The target is a Mor transcription activator domain-containing protein from Eubacteriales.

Target sequence: MSNVVSIEKLKKVVGEAAFQELVNHLPGKNIYIPKNFNEKYHDRKKRNNLIRKDYAAGMEVSDLAAKYGLSRGTIYKIIEKH

Starting nanobody (VHH), numbered sequentially along the chain: QVQLVETGGGLVQPGGSLRLSCTASGFIFRYMNMHWVRQAPGKGLEWLSSIYGDDGSTSYADSVKGRFTISRDNAKNTLYLQMNSLQPDDTAVYFCARERLGINGSYSYYWGQGTQVTVSS

A model of the two together, with the target as the first chain:
């Protein structure tokens, strides 16, 4: 199956008004939509929010790393970069 | 090493004001829920106020609502309690605190040595 979508199909999916916004703001661009975008984004956002809640409630970074199966460095990034 | 150090207590007349400070070290302060508690002579601990790390929201005990304000300065790793309209029954040792949540769900607390507030004419 082709990984290229016709303009007519894109317009049908997003509707005329949203399509016109794409034309106005992104002429001449290629857009890649990952197959698993919603799954990856959603699951990581959910996990990171839980990590932040546990930290705010007093869980130490080493215990967070063990509980969530992540490195301590990754836990620090999740907490500090929010 | 988690460390909390309270300062800013003292003697004040009824109706007066004080601002307490709590300097924190040994953890990422900016996202940690923080609390103020006090212990009046001969009494148990009384929770006063909390500030939540995720959204900065605050809560207060009814006894201090409208008179006390909790705030934080994340750049200085410092928690504050602004106390206005102080009365003699506000006389106590004041502590800042954070919770310690174990992986098994157990709770304990970190707090400092406290700072004495005395309200007397």

All structures and binding outcomes described here are predicted, and none has been measured.

The first variant, D54K+E99A, is predicted to bind better than the starting nanobody. Binder position 54, in CDR2, makes no consistent contact as either residue, and position 99, in CDR3, only grazes target A57 and G58 before and after. The contacts do not explain the gain, although shedding negative charge may help near target E60 and D63. This variant becomes the working design.

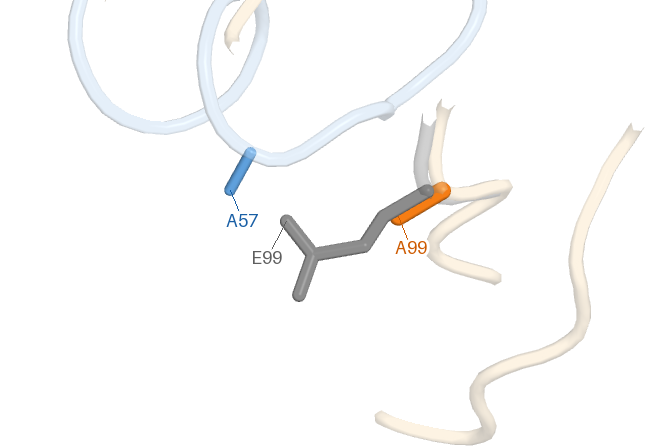
E99A beside target A57, with the old side chain in gray, the new one in orange and the target in blue. Throughout, dashed lines are the polar contacts of just the one model drawn; the text follows the consensus of the predictions, so the two can differ.

R30K+L101R leaves predicted binding about the same. In CDR1, K30 loses the hydrogen bond that R30 makes to the backbone of target E80. In CDR3, R101 keeps leucine's packing against target A57, G58 and M59 and its backbone hydrogen bond with G58. It adds a salt bridge to target D54 but brings like charge close to target K67. Gains and losses may cancel, and neither replacement is kept.

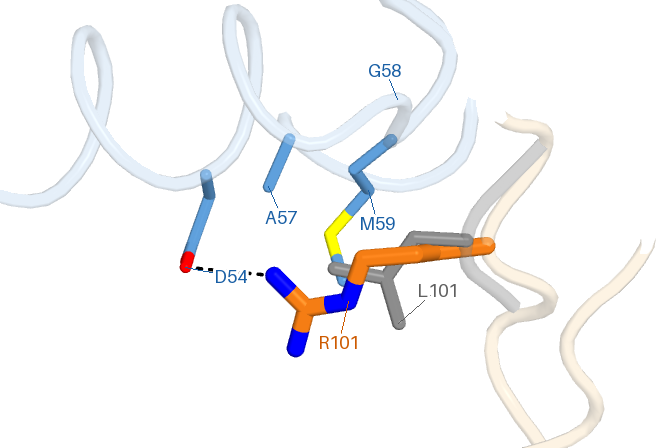
L101R with target D54, A57, G58 and M59.

Y31H, in CDR1, is computed to be favorable. Both rings rest against target Y55 and I79, but tyrosine hydrogen-bonds to the backbone of target H82, at the end of the chain, whereas histidine bonds to the backbone of I79, within a helix. The smaller polar ring plausibly fits this site more comfortably. H31 joins the working design.

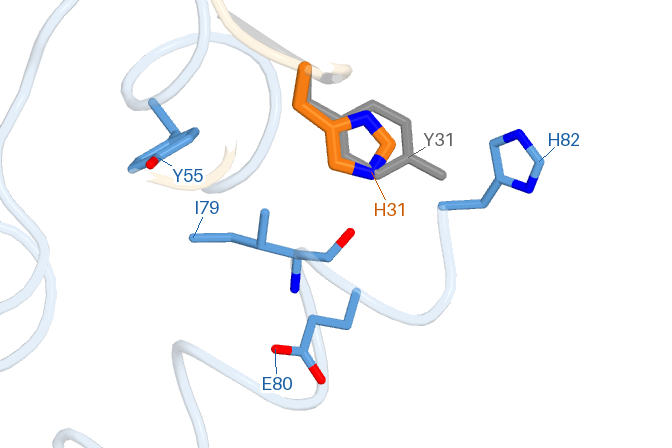
Y31H with target Y55, I79, E80 and H82.

Y110F makes no appreciable difference to predicted binding. Removing the hydroxyl from this CDR3 residue removes its hydrogen bond to target E60 and leaves only a glancing contact. The bond appears to contribute little, perhaps because E60 also pairs with binder R98. The working design retains Y110.

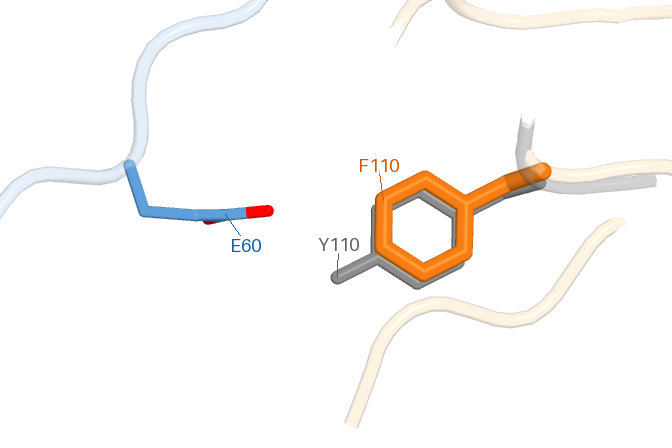
Y110F beside target E60.

With F27L, the nanobody is predicted to bind far worse. Either side chain at this CDR1 position only brushes target Y55, yet after the replacement binder M32 loses its packing against target A56 and G58. This suggests an indirect role for F27, whose ring may brace the loop so that other residues meet the target. F27 stays.

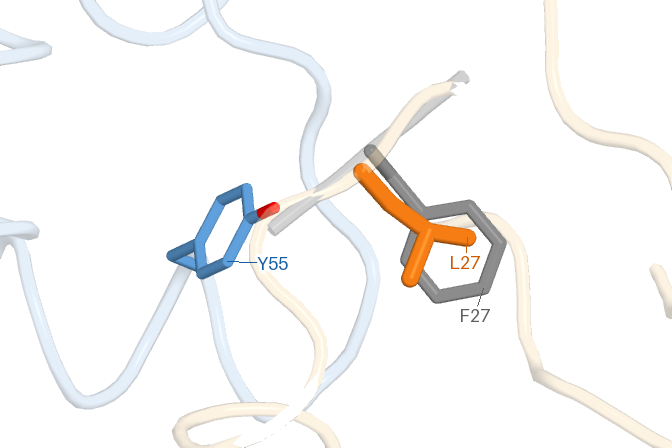
F27L beside target Y55.

I28N is computed to be strongly unfavorable. Binder I28, in CDR1, lies against Y55, Y76, I79 and E80 on the target's helices. Asparagine keeps the backbone hydrogen bond to Y55 and forms a hydrogen bond to E80, but it no longer packs against Y76 or E80, and binder R30 loses its bond to the E80 backbone. A small polar amide seems a poor substitute for a hydrocarbon on this largely hydrophobic patch, and the variant is dropped.

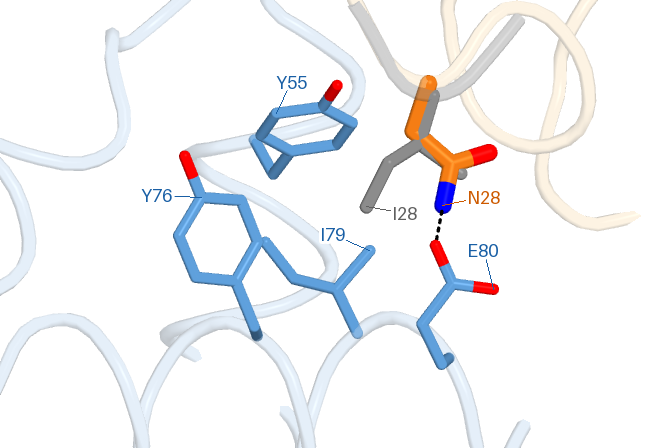
I28N with target Y55, Y76, I79 and E80.

The H31Y+L101R variant is predicted to bind worse. Y31 touches target H82 as well as Y55 and I79, but lacks histidine's hydrogen bond to the I79 backbone. R101 preserves leucine's contacts with target A57, G58 and M59, this time without a salt bridge. Because Y31H alone is computed to be favorable, its reversal probably contributes to the loss, though R101 may share in it. The working design is unchanged.

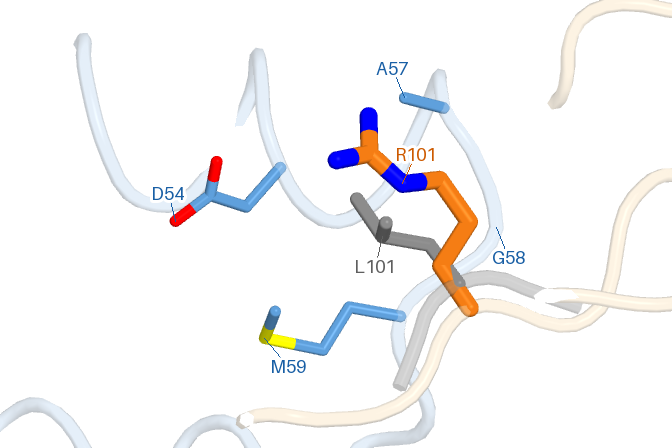
L101R alongside target D54, A57, G58 and M59.

For H31Y+M32F, the computed effect is unfavorable. Here Y31 keeps the bond to the backbone of target I79 and also reaches A56, while F32 gives up methionine's contact with target G58. Binder N33 loses its hydrogen bonds to the backbone of target A56, and binder I28 parts from target Y76, although binder Y110 gains packing against target E60. Adjacent bulky rings may displace CDR1, but their effects cannot be separated. Neither is adopted.

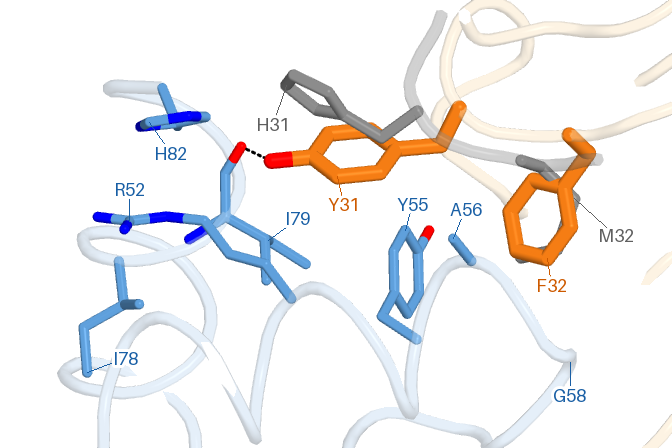
H31Y+M32F with target residues including Y55, A56, G58 and I79.

L101Q is predicted to bind worse than the working design. Glutamine maintains the backbone hydrogen bond with target G58 and still lies against G58 and M59, but loses contact with A57. Leucine and arginine both cover that alanine, so burying its small nonpolar surface may be part of what this position contributes. L101 is retained.

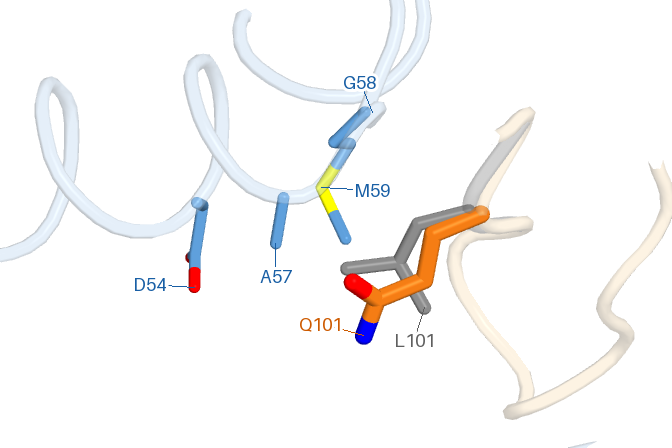
L101Q with target D54, A57, G58 and M59, the earlier binder superimposed on the new pose.

I103L+Y110F is computed to be roughly neutral. In CDR3, L103 stays against target D63 and K67 and exchanges contact with A66 for contact with M59, a modest shift between similar hydrophobic side chains. F110 again forfeits the hydrogen bond to target E60, which costs little when tested alone. The pair is not carried forward.

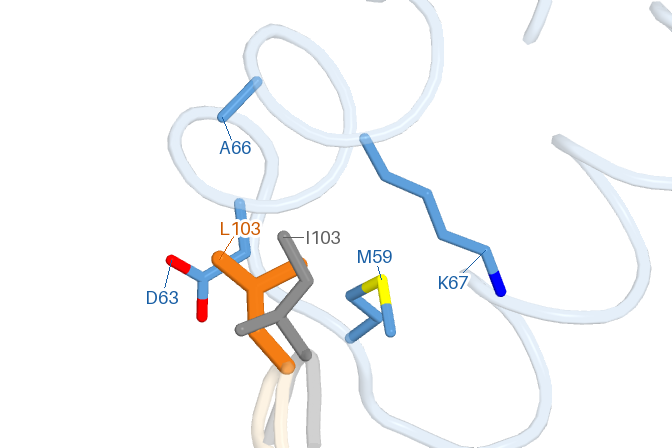
I103L with target M59, D63, A66 and K67.

With I28L+K54D, the nanobody is predicted to bind worse, and it docks in a different pose. L28 leaves the patch around target Y55 and sits against A57, G58 and M59. Binder D54, whose lysine predecessor only skims target K53, now hydrogen-bonds to target Y41, packs against Y41 and L50, and forms a salt bridge with K67. These contacts reflect movement of the whole binder and do not reveal which replacement causes it. The variant is set aside.

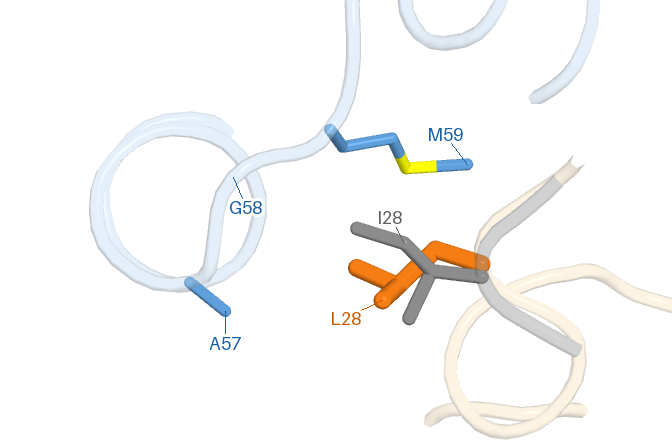
I28L with target A57, G58 and M59, the earlier binder superimposed on the new pose.

H31W+R98H is computed to be highly unfavorable, and no reliable complex emerges. In the working design, H31 lies against target Y55 and I79, while R98, in CDR3, hydrogen-bonds to the backbone of target G58 and forms a salt bridge with E60. Tryptophan may be too large for the first site, and a shorter, mostly neutral histidine is unlikely to reproduce arginine's interactions at the second. Either could account for the result, and both are discarded.

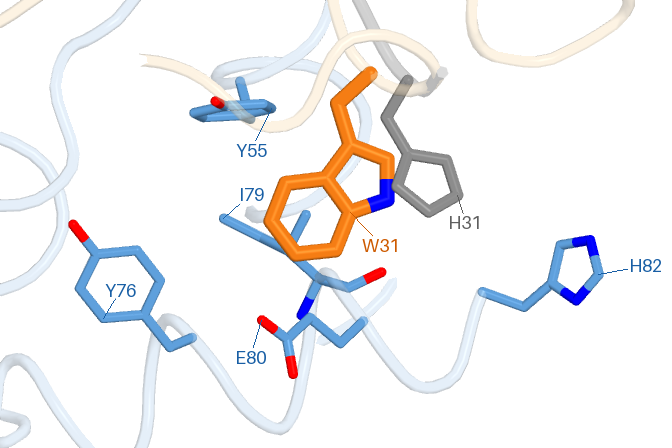
H31W with target Y55, Y76, I79, E80 and H82, the variant overlaid on the earlier pose.

The R98Q+I103R variant is predicted to bind far worse and cannot be placed on the target with confidence. Glutamine lacks the charge that pairs binder R98 with target E60. Arginine at 103 puts a long, positive side chain where isoleucine meets target D63, A66 and K67, potentially close to the lysine's like charge. The two effects are not separated here, and the working design stands.

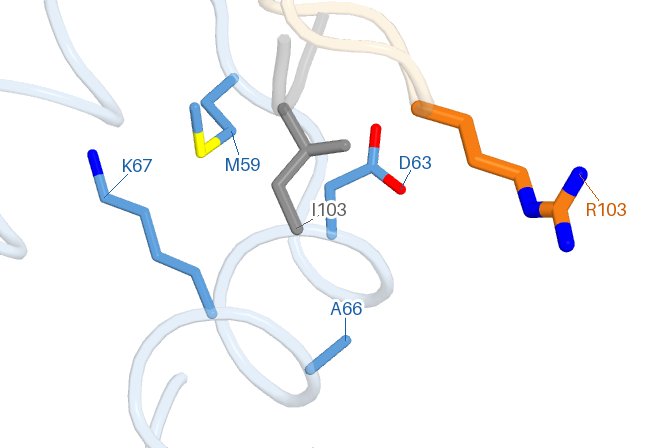
I103R with target M59, D63, A66 and K67, the variant overlaid on the earlier pose.

After I103N, predicted binding is essentially unchanged. Asparagine remains against target D63 but loses isoleucine's contacts with A66 and K67. That packing therefore appears dispensable, in contrast to binder position 28, where the same substitution carries a large computed penalty. I103 remains in the working design.

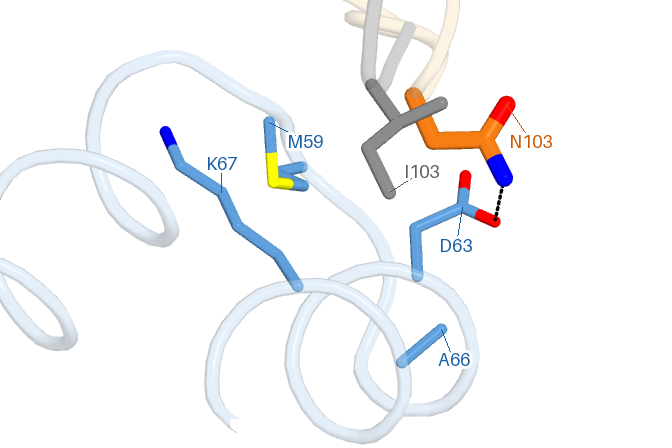
I103N with target M59, D63, A66 and K67.

For K54Q+R98N, the computed effect is strongly unfavorable, with no dependable binding pose. Binder K54 has only a marginal contact with target K53, whereas R98 engages both target G58 and E60. Asparagine is uncharged and much shorter than arginine, which makes position 98 the likelier source of the loss, although this pair does not establish it. Neither replacement is kept.

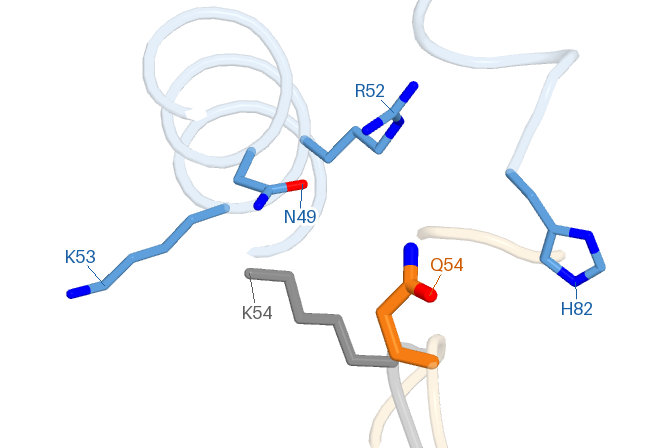
K54Q with target N49, R52, K53 and H82, the variant overlaid on the earlier pose.

A99M+I103Q is predicted to bind worse. M99, like alanine, scarcely reaches target A57 and G58, and Q103 keeps contact with target D63 while losing A66 and K67. I103N loses the same contacts without an evident penalty, so the contacts alone do not explain the result. Extra bulk at 99 might disturb CDR3, but that replacement is not tested alone. The working design keeps A99 and I103.

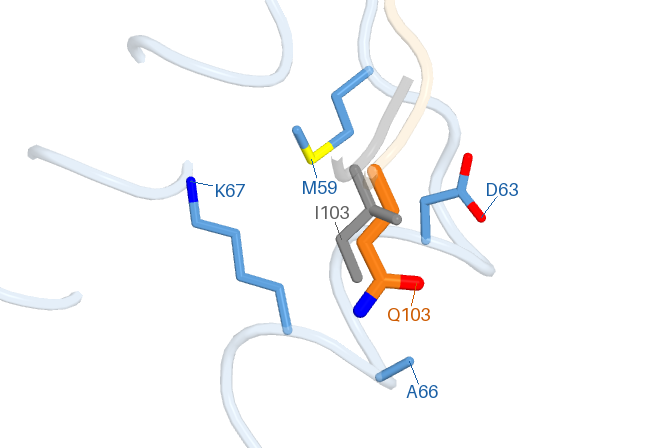
I103Q with target M59, D63, A66 and K67.

M32Y+N33L is computed to be very unfavorable and leaves the pose uncertain. In the working design, M32 fits against target Y55, A56 and G58, and N33 both packs against target A56 and hydrogen-bonds to its backbone through main chain and side chain. Leucine cannot make the side-chain bond, and a rigid tyrosine may not fit where flexible methionine does. Either or both may be responsible, and the variant is dropped.

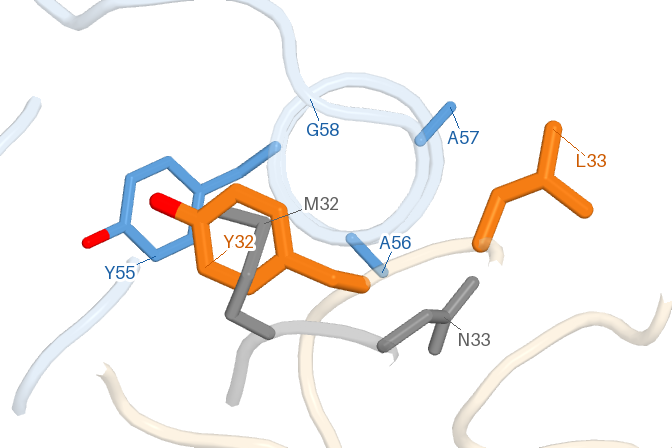
M32Y+N33L with target Y55, A56, A57 and G58.

With R98Y, the nanobody is predicted to bind far worse, and no trustworthy pose is obtained. Tyrosine cannot form the salt bridge with target E60 and is unlikely to mimic arginine's hydrogen bond to the G58 backbone. This single replacement shows that a change at 98 suffices to disrupt the modelled complex, in line with the paired variants that remove the same arginine. R98 is retained.

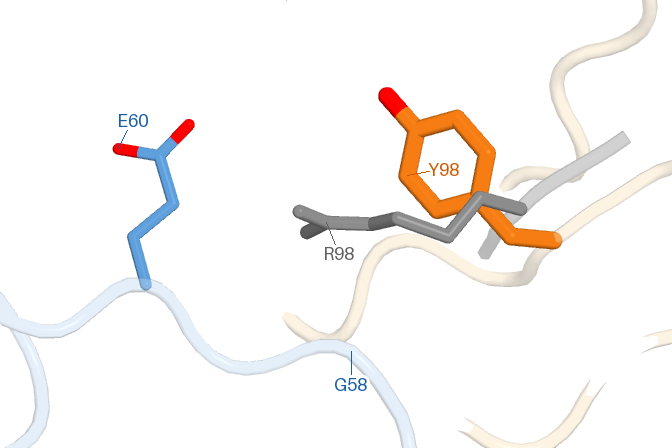
R98Y with target G58 and E60, the variant overlaid on the earlier pose.

I28L+G53A is predicted to bind better. L28 keeps the backbone hydrogen bond to target Y55 and the packing against Y55, Y76, I79 and E80, so leucine does not inevitably cause the change of pose seen with I28L+K54D. In CDR2, A53 gains a light touch on target A56, while binder R30 loses its bond to the backbone of target E80. These small changes do not clearly explain the gain; a closer fit at 28 and a stiffer CDR2 are both possible. The two replacements enter the working design.

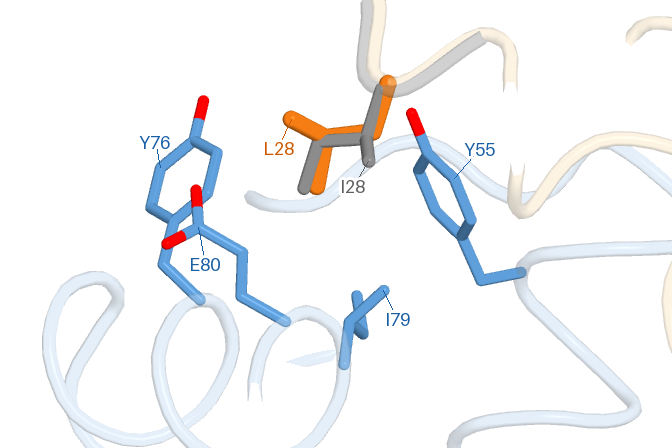
I28L with target Y55, Y76, I79 and E80.

The best design overall carries I28L+Y31H+G53A+D54K+E99A. It is predicted to bind far better than the starting nanobody, and its interface is modelled with confidence. In that model, binder R100 forms salt bridges with target E60 and D63. H31 still rests against target Y55 and I79 but shows no hydrogen bond to the I79 backbone, suggesting that its advantage does not depend on that bond.

Final sequence: QVQLVETGGGLVQPGGSLRLSCTASGFLFRHMNMHWVRQAPGKGLEWLSSIYAKDGSTSYADSVKGRFTISRDNAKNTLYLQMNSLQPDDTAVYFCARARLGINGSYSYYWGQGTQVTVSS

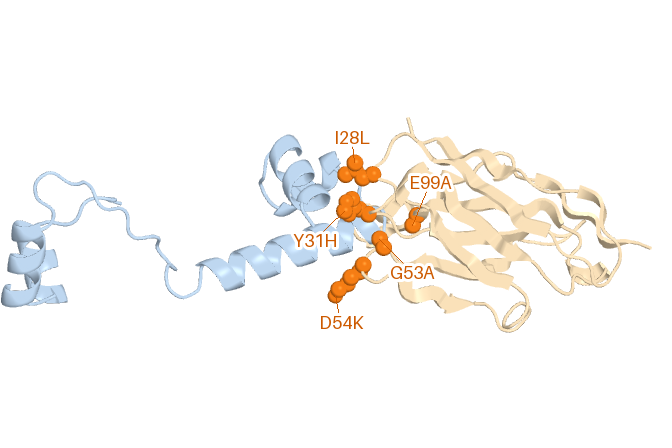
The whole final complex, with the target in pale blue, the binder in pale orange and side chains that differ from the start as orange spheres.

The predictions favor a binder that covers the target's hydrophobic patch at Y55, Y76 and I79 with CDR1 and grips the stretch from A56 to E60 with CDR1 and CDR3 together. On the binder, this calls for a branched hydrophobic side chain at 28, histidine in preference to tyrosine at 31, and F27 as a likely support for the loop. M32 and N33 are best kept against target A56, although each is replaced only in combination. Binder R98, which links the target's G58 backbone to E60, is the clearest requirement, since every variant lacking it loses a reliable pose. Leucine suits binder position 101, over target A57, G58 and M59.

Removing the acidic side chains at binder positions 54 and 99 is favored as a pair, as is alanine at 53 together with leucine at 28. Position 103 tolerates leucine or asparagine, and position 110 can spare its hydroxyl. The predictions argue against replacing R98, exchanging F27 for leucine, putting polar amides at 28 or 101, and crowding positions 31 to 33 with larger side chains.